The target was acylphosphatase-2, with the sequence: MSALTKASGALKSVDYEVFGRVQGVCFRMYTEEEARKLGVVGWVKNTRQGTVTGQVQGPEDKVNAMKSWLSKVGSPSSRIDRTNFSNEKEISKLDFSGFSTRY

The starting design was a 92-residue minibinder: NGGEGEESEEEREERLRRARERVKRRVRELRREFVRQGVSESVFNRVASLLERAVDDREFAFEAAKLLPKLPERILRMIEAILDEIWRELSQ

The two are predicted to dock like this:
């Protein structure tokens, strides 16, 4: 790894869980698209409890933008009641090469 | 995604063929649900066109989906499932 990776600013990792009317509204697909636009990596999945969960990693400003989207915007037909963020930490390298939907 | 991948052209064409056939079957199922829910034919035609385009262009499908009117939840779930199936097939 080059010094560039360390100098690109703080890399952050955060886990999330989105509550509300967030399944059956294409939430996961829109999450992938937003992640691609922002340049963050990680994953998103529907849970058996009716929520959407996942992990986001990238430069701190981009992770913050993604957190805002996951709590304030979502897919056009969704209704986000609450989003929980956990395990937020600085990381030295990305654990994923892209952003994917898990099943 | 498509483009200049290292897979053979024959393998890629076969995946596209299977995806298009799947879309045709799933669109027929979706039409019956549109009728059951009382959603207009013009809205169905827009959704069917979206799904057919999703085989060739993932970004177009996402952008078009943002423009669709709010649909009954069952229809939205069917659309989401169809798109998942298409892209899982194409993302081998």

All structures described here were modeled, and the effects on binding are estimates that have not been tested by experiment.

The first design made the change F62→H in helix 3 of the starting binder, which served as the template, and was predicted to impair binding. The phenylalanine had rested against target M29 and E33, whereas the histidine variant could not be placed on the target with confidence. A smaller, more polar ring was probably a poorer partner for the methionine and the hydrocarbon stem of the glutamate.

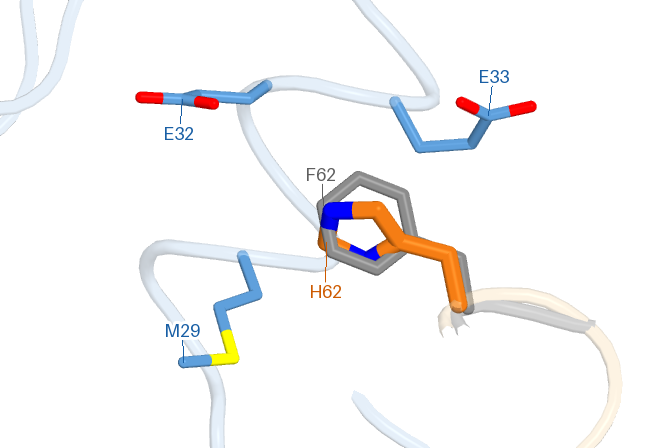
F62→H overlaid on the template's pose, with the old side chain in gray, the new one in orange, and target M29, E32 and E33 in blue. Here and below, any dashes link polar atoms that lie close in one sampled model; the text counts only contacts that most of the models share.

In helix 4, D84→I was predicted to be harmful. The aspartate had formed a salt bridge with target R28 and lain against target Y103. Isoleucine offered the arginine no opposite charge, which may explain why no reliable complex emerged.

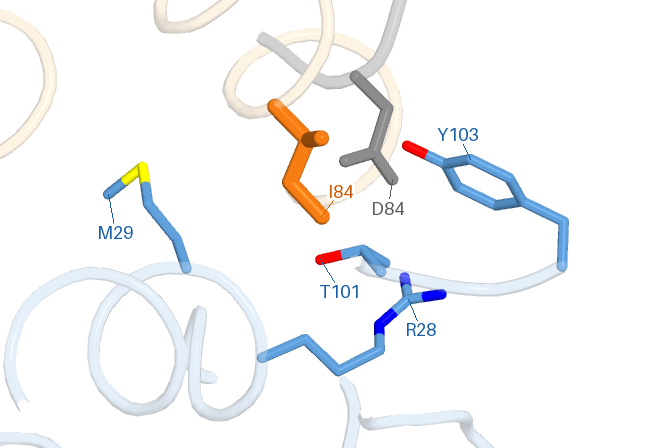
D84→I beside target R28, M29, T101 and Y103.

The next design carried A65→L in helix 3, and the prediction was for impaired binding. The alanine had only grazed target Y30, and with leucine the binder's position became uncertain. A light contact need not mean there is a cavity to fill, and the larger side chain may have crowded the tyrosine.

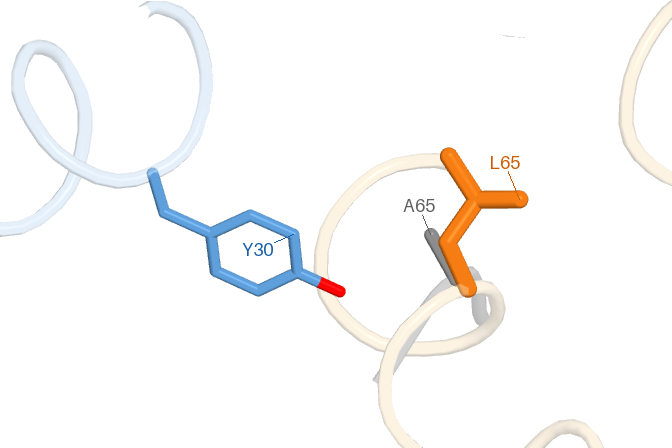
A65→L superimposed on the template's pose, near target Y30.

D84→V was predicted to impair binding. Valine is closer to aspartate in size than isoleucine is, yet it also gave no dependable pose. Trimming the hydrophobic side chain thus did not solve the problem, which pointed toward the missing salt bridge with target R28 more than toward excess bulk beside target Y103.

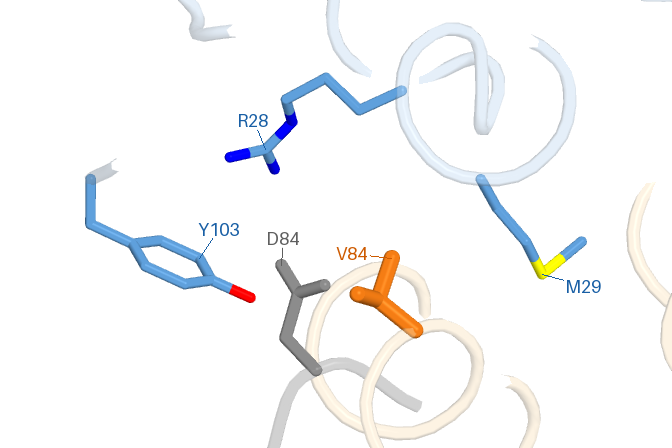
D84→V with target R28, M29 and Y103.

At the same position, D84→N was also predicted to be harmful. Asparagine has nearly the shape of aspartate and can form hydrogen bonds, but it is neutral. That even this close substitute left the binding mode unresolved suggested that the negative charge facing target R28 was what mattered.

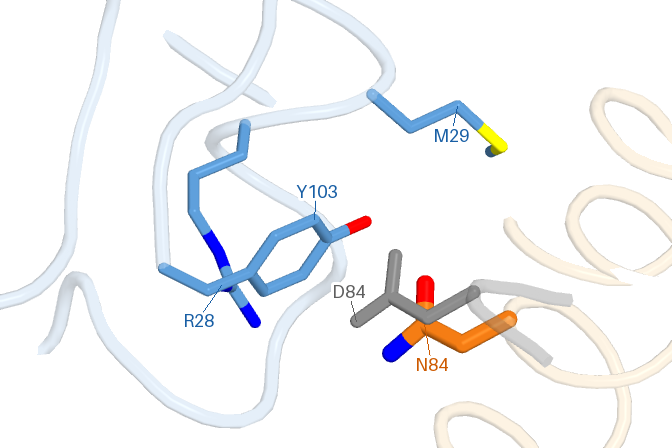
D84→N next to target R28, M29 and Y103.

One turn along helix 4, W87→F was predicted to be harmless, leaving binding about the same. Phenylalanine leaned on target M29 as tryptophan had, and binder A65 gained a contact with target C26. A smaller aromatic ring apparently sufficed to cover the methionine. With no clear advantage from the change, the template kept W87.

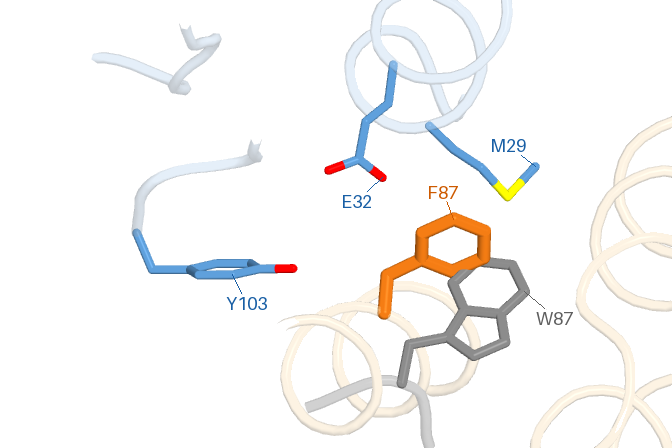
W87→F among target M29, E32 and Y103.

With D84→P, binding was predicted to be impaired. The change removed the carboxylate that had paired with target R28, and no trustworthy pose was found. Proline also lacks the backbone amide hydrogen used in helical hydrogen bonding, so it may have distorted helix 4, although the lost charge alone could account for the result.

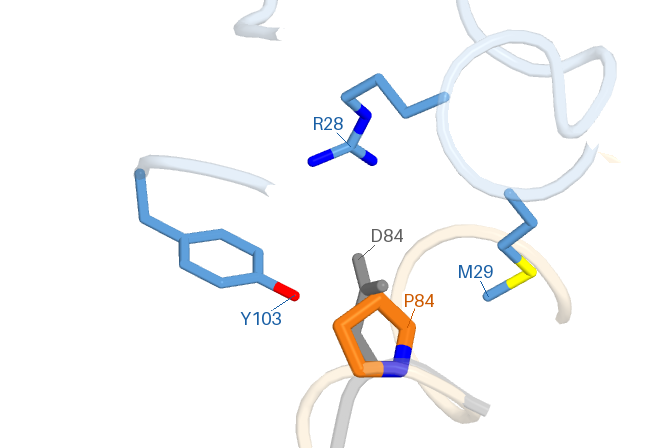
D84→P laid onto the template's pose, with target R28, M29 and Y103.

Back in helix 3, A65→K was predicted to harm binding. A long, charged side chain replaced a methyl group that had just brushed target Y30, and the complex could no longer be modeled with confidence. Since lysine and leucine differ so much in polarity, their shared bulk was the simplest explanation.

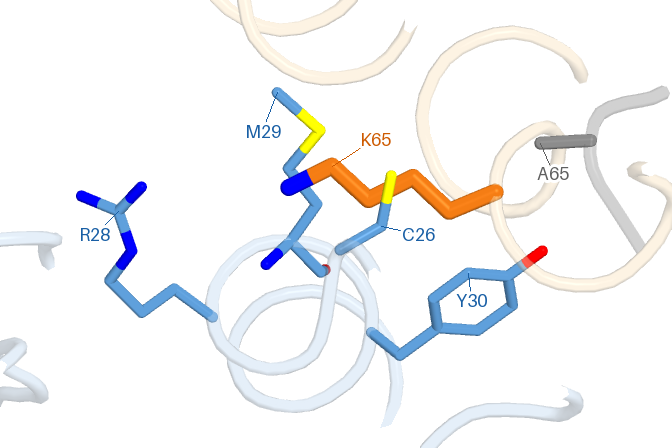
A65→K overlaid on the template's pose, near target C26, R28, M29 and Y30.

The design with E80→V, in helix 4, was predicted to impair binding severely. The glutamate had nestled against the target loop at G24 and C26, hydrogen-bonded to the backbone of G24 and formed a salt bridge with target R28. Valine's short, nonpolar side chain could supply neither kind of polar interaction, a likely reason that the variant had no well-defined placement.

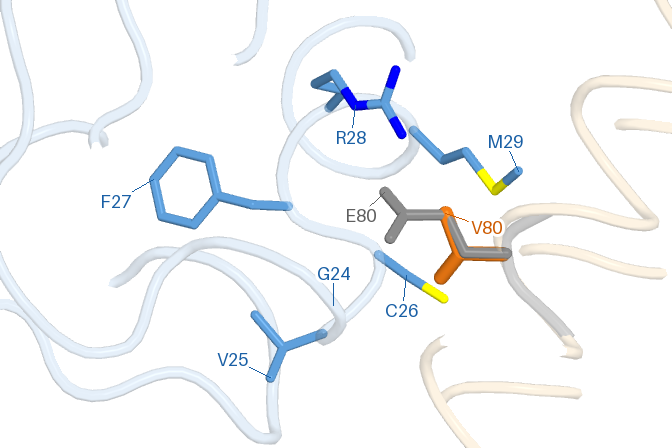
E80→V superimposed on the template's pose, with target residues G24 through M29.

F62→W was predicted to be harmful. Tryptophan preserved the aromatic character of the side chain that had met target M29 and E33, but it yielded no convincing complex. Taken with the histidine result, this implied that aromaticity was not enough, and that the size and polarity of the ring counted too.

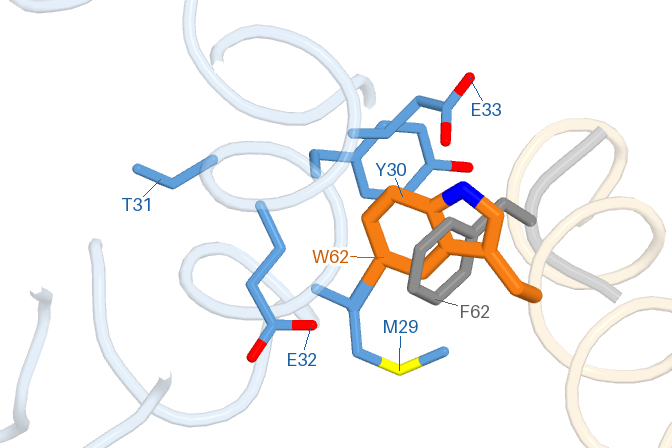
F62→W facing target M29, Y30, T31, E32 and E33.

For F62→M, the prediction was again impaired binding. Methionine is hydrophobic and flexible, but the binder's orientation became uncertain once it replaced the ring lying on target M29 and E33. This part of the target helix seemed to prefer the flat, rigid, nonpolar face of phenylalanine.

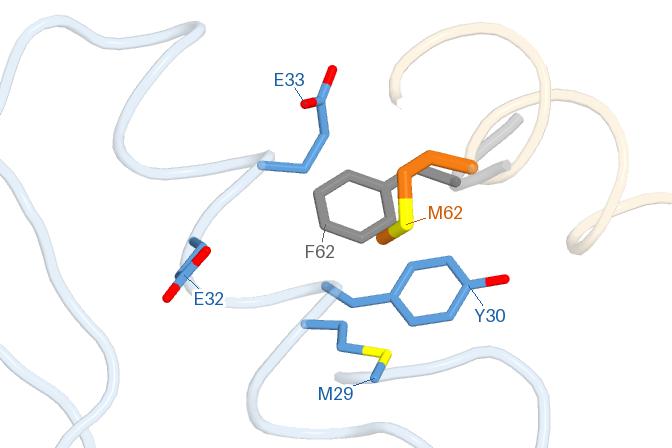
F62→M laid onto the template's pose, beside target M29, Y30, E32 and E33.

E80→S was predicted to impair binding, though less heavily than valine had. Serine can form hydrogen bonds, but it is uncharged and was probably too short to reproduce the glutamate's links to the target's G24 backbone and R28 side chain. No reliable pose was available to show what it did instead.

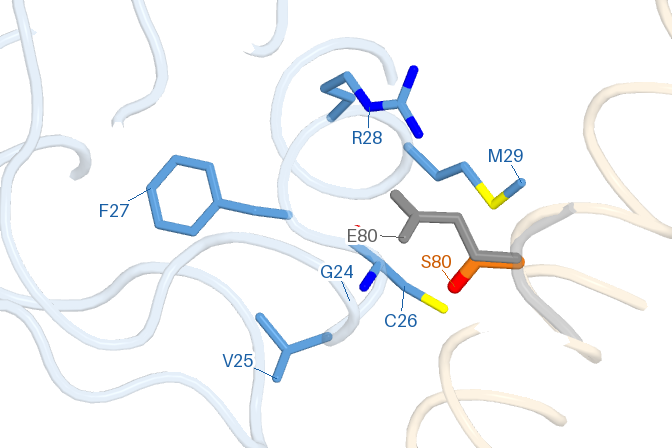
E80→S overlaid on the template's pose, along the target segment from G24 to M29.

E80→T was predicted to be very harmful. Like serine, threonine lacked the reach and charge with which glutamate had engaged target G24 and R28, and its complex remained ill-defined. Both threonine and valine branch at the beta carbon, which helices accommodate poorly, and this may be why they fared worse than serine.

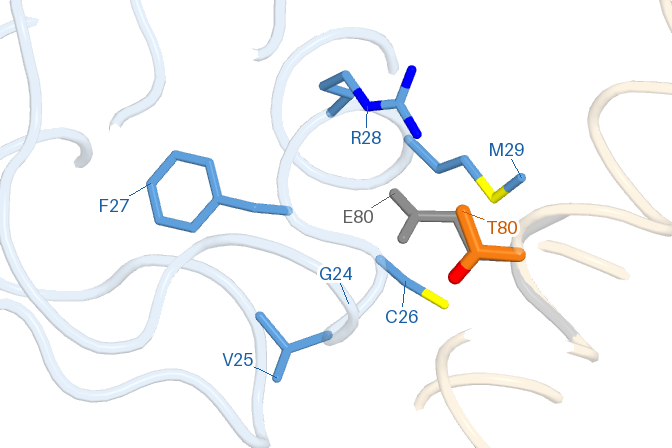
E80→T set onto the template's pose, with target G24, V25, C26, F27, R28 and M29.

A turn earlier in helix 4, L76→M was predicted to impair binding. The leucine had made only glancing contact with target G24 and S77, and the methionine variant could not be positioned reliably. Such faint contacts did not explain the result.

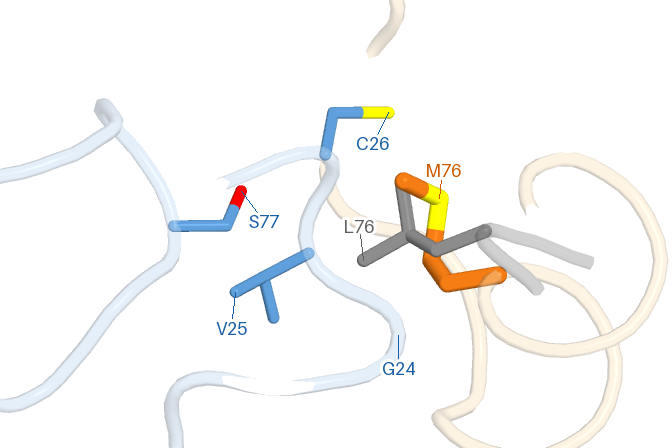
L76→M near target G24, V25, C26 and S77.

In helix 3, L68→M was predicted to improve binding greatly. The leucine had made no consistent contact with the target, whereas methionine settled against target C26. Its longer, unbranched side chain plausibly reached where leucine could not, and its polarizable sulfur would suit a cysteine neighbor.

Contacts also shifted along the helix. Binder A61 came to rest on target M29, and binder F62 gained a backbone hydrogen bond to target Y30. Meanwhile, binder R58 lost its salt bridge with target E32 and ended up near the like charge of target R36. The predicted gain may therefore have reflected a better seating of the whole helix as well as the new local contact. This design became the template.

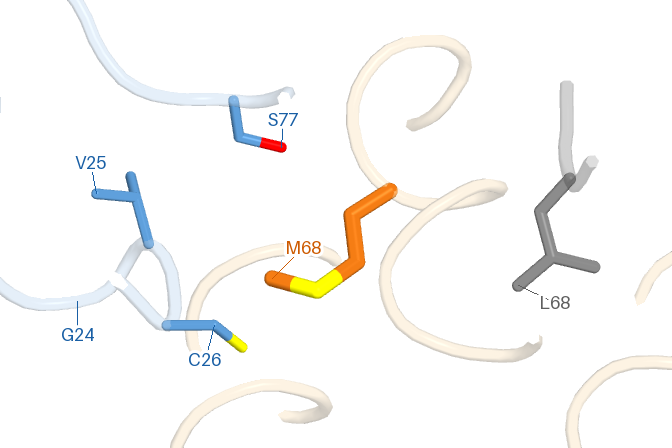
L68→M with target G24, V25, C26 and S77, the earlier binder overlaid on the new pose.

On the template carrying M68, K66→W was predicted to be highly harmful. In that template the lysine, in helix 3, had only skimmed target Y30. Tryptophan might in principle stack on a tyrosine, but no credible complex was obtained. The rigid indole may have been too bulky there, though the slight original contact left the cause unclear.

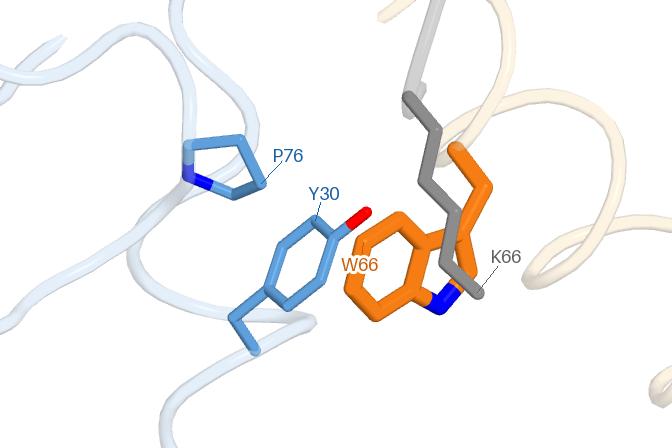
K66→W beside target Y30 and P76.

D84→S was predicted to impair binding sharply. The aspartate had retained its salt bridge with target R28 in the new template, and with serine the binder had no secure pose. A small hydroxyl side chain apparently could not stand in for the charge, even with M68 present.

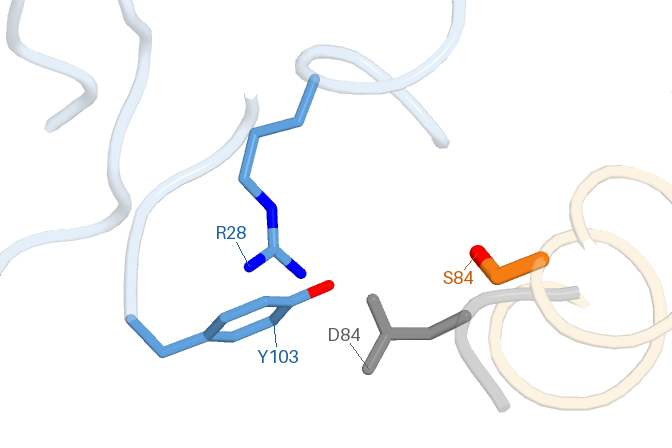
D84→S with target R28 and Y103.

Near the binder's C terminus, S91→Q was predicted to be helpful. The serine had scarcely reached target E32, while glutamine formed a hydrogen bond with it. The extra length probably brought an amide donor within range of the carboxylate, extending the interface at the end of helix 4. This design, carrying both M68 and Q91, became the template.

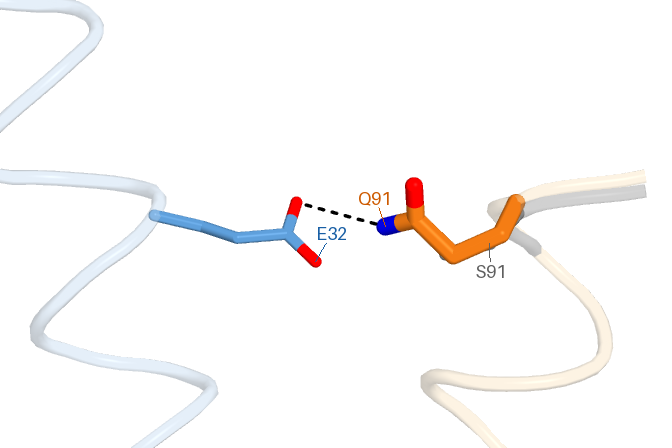
S91→Q next to target E32.

On that template, E80→M was predicted to impair binding severely. Methionine lay against target G24, V25 and C26 just as glutamate had, but binder L83 lost its contact with target C26. Covering the same loop was evidently not enough. The carboxylate may have suited the loop's polar backbone better, or the methionine may have disturbed neighboring packing. A lost salt bridge could not be blamed, because E80 showed none with target R28 in this template. The glutamate was retained.

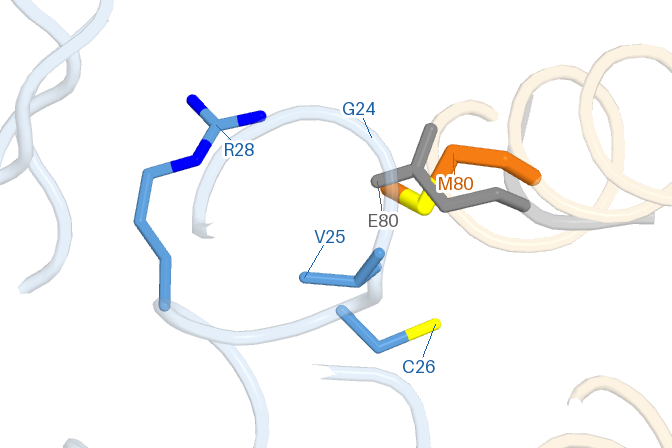
E80→M against target G24, V25, C26 and R28.

The best design overall combined L68→M and S91→Q, and was predicted to bind far better than the starting binder: NGGEGEESEEEREERLRRARERVKRRVRELRREFVRQGVSESVFNRVASLLERAVDDREFAFEAAKLMPKLPERILRMIEAILDEIWRELQQ

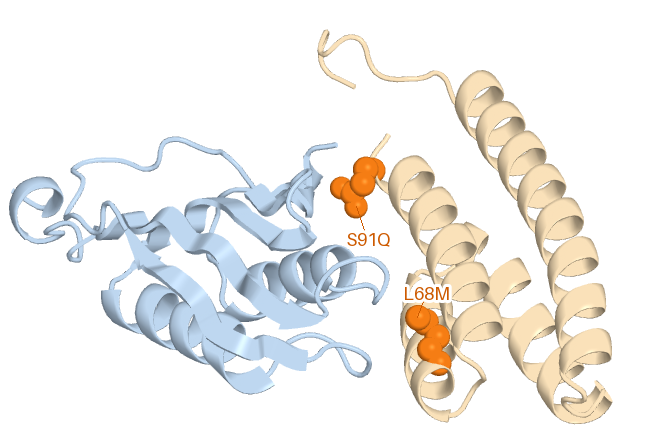
The whole final complex, with the target in pale blue, the binder in pale orange, and the side chains of binder M68 and Q91 as orange spheres.

The predictions favored a binder that laid helices 3 and 4 across the target's Q23 to C26 loop and the helix that follows it, an interface modeled with confidence in the final design. At its center, binder A61, F62 and W87 surrounded target M29, while binder M68, E80 and L83 covered target C26. Phenylalanine was preferred at binder position 62, methionine at 68, and the small alanine at 65, beside target Y30. Position 87 accepted either tryptophan or phenylalanine in the starting binder, although in the final complex the tryptophan also hydrogen-bonded to target E32, which a phenyl ring could not do.

Among the binder's polar positions, the predictions favored glutamate at 80 against the target loop, aspartate at 84 opposite target R28, and a hydrogen-bond donor with glutamine's reach at 91 for target E32. Other contacts were never probed by a change: binder R58 and E73 formed salt bridges with target E33 and R21, respectively, binder R77 hydrogen-bonded to the backbone of target Q23 and G24, binder P69 met target P76 and S77, and binder R88 rested on target Y103.

The predictions argued against neutral replacements for binder E80 or D84, larger side chains at 65, tryptophan at 66 and methionine at 76. They favored keeping the established aromatic and acidic contacts while adding reach at 68 and 91, where a flexible side chain could meet a chemically suitable partner on the target.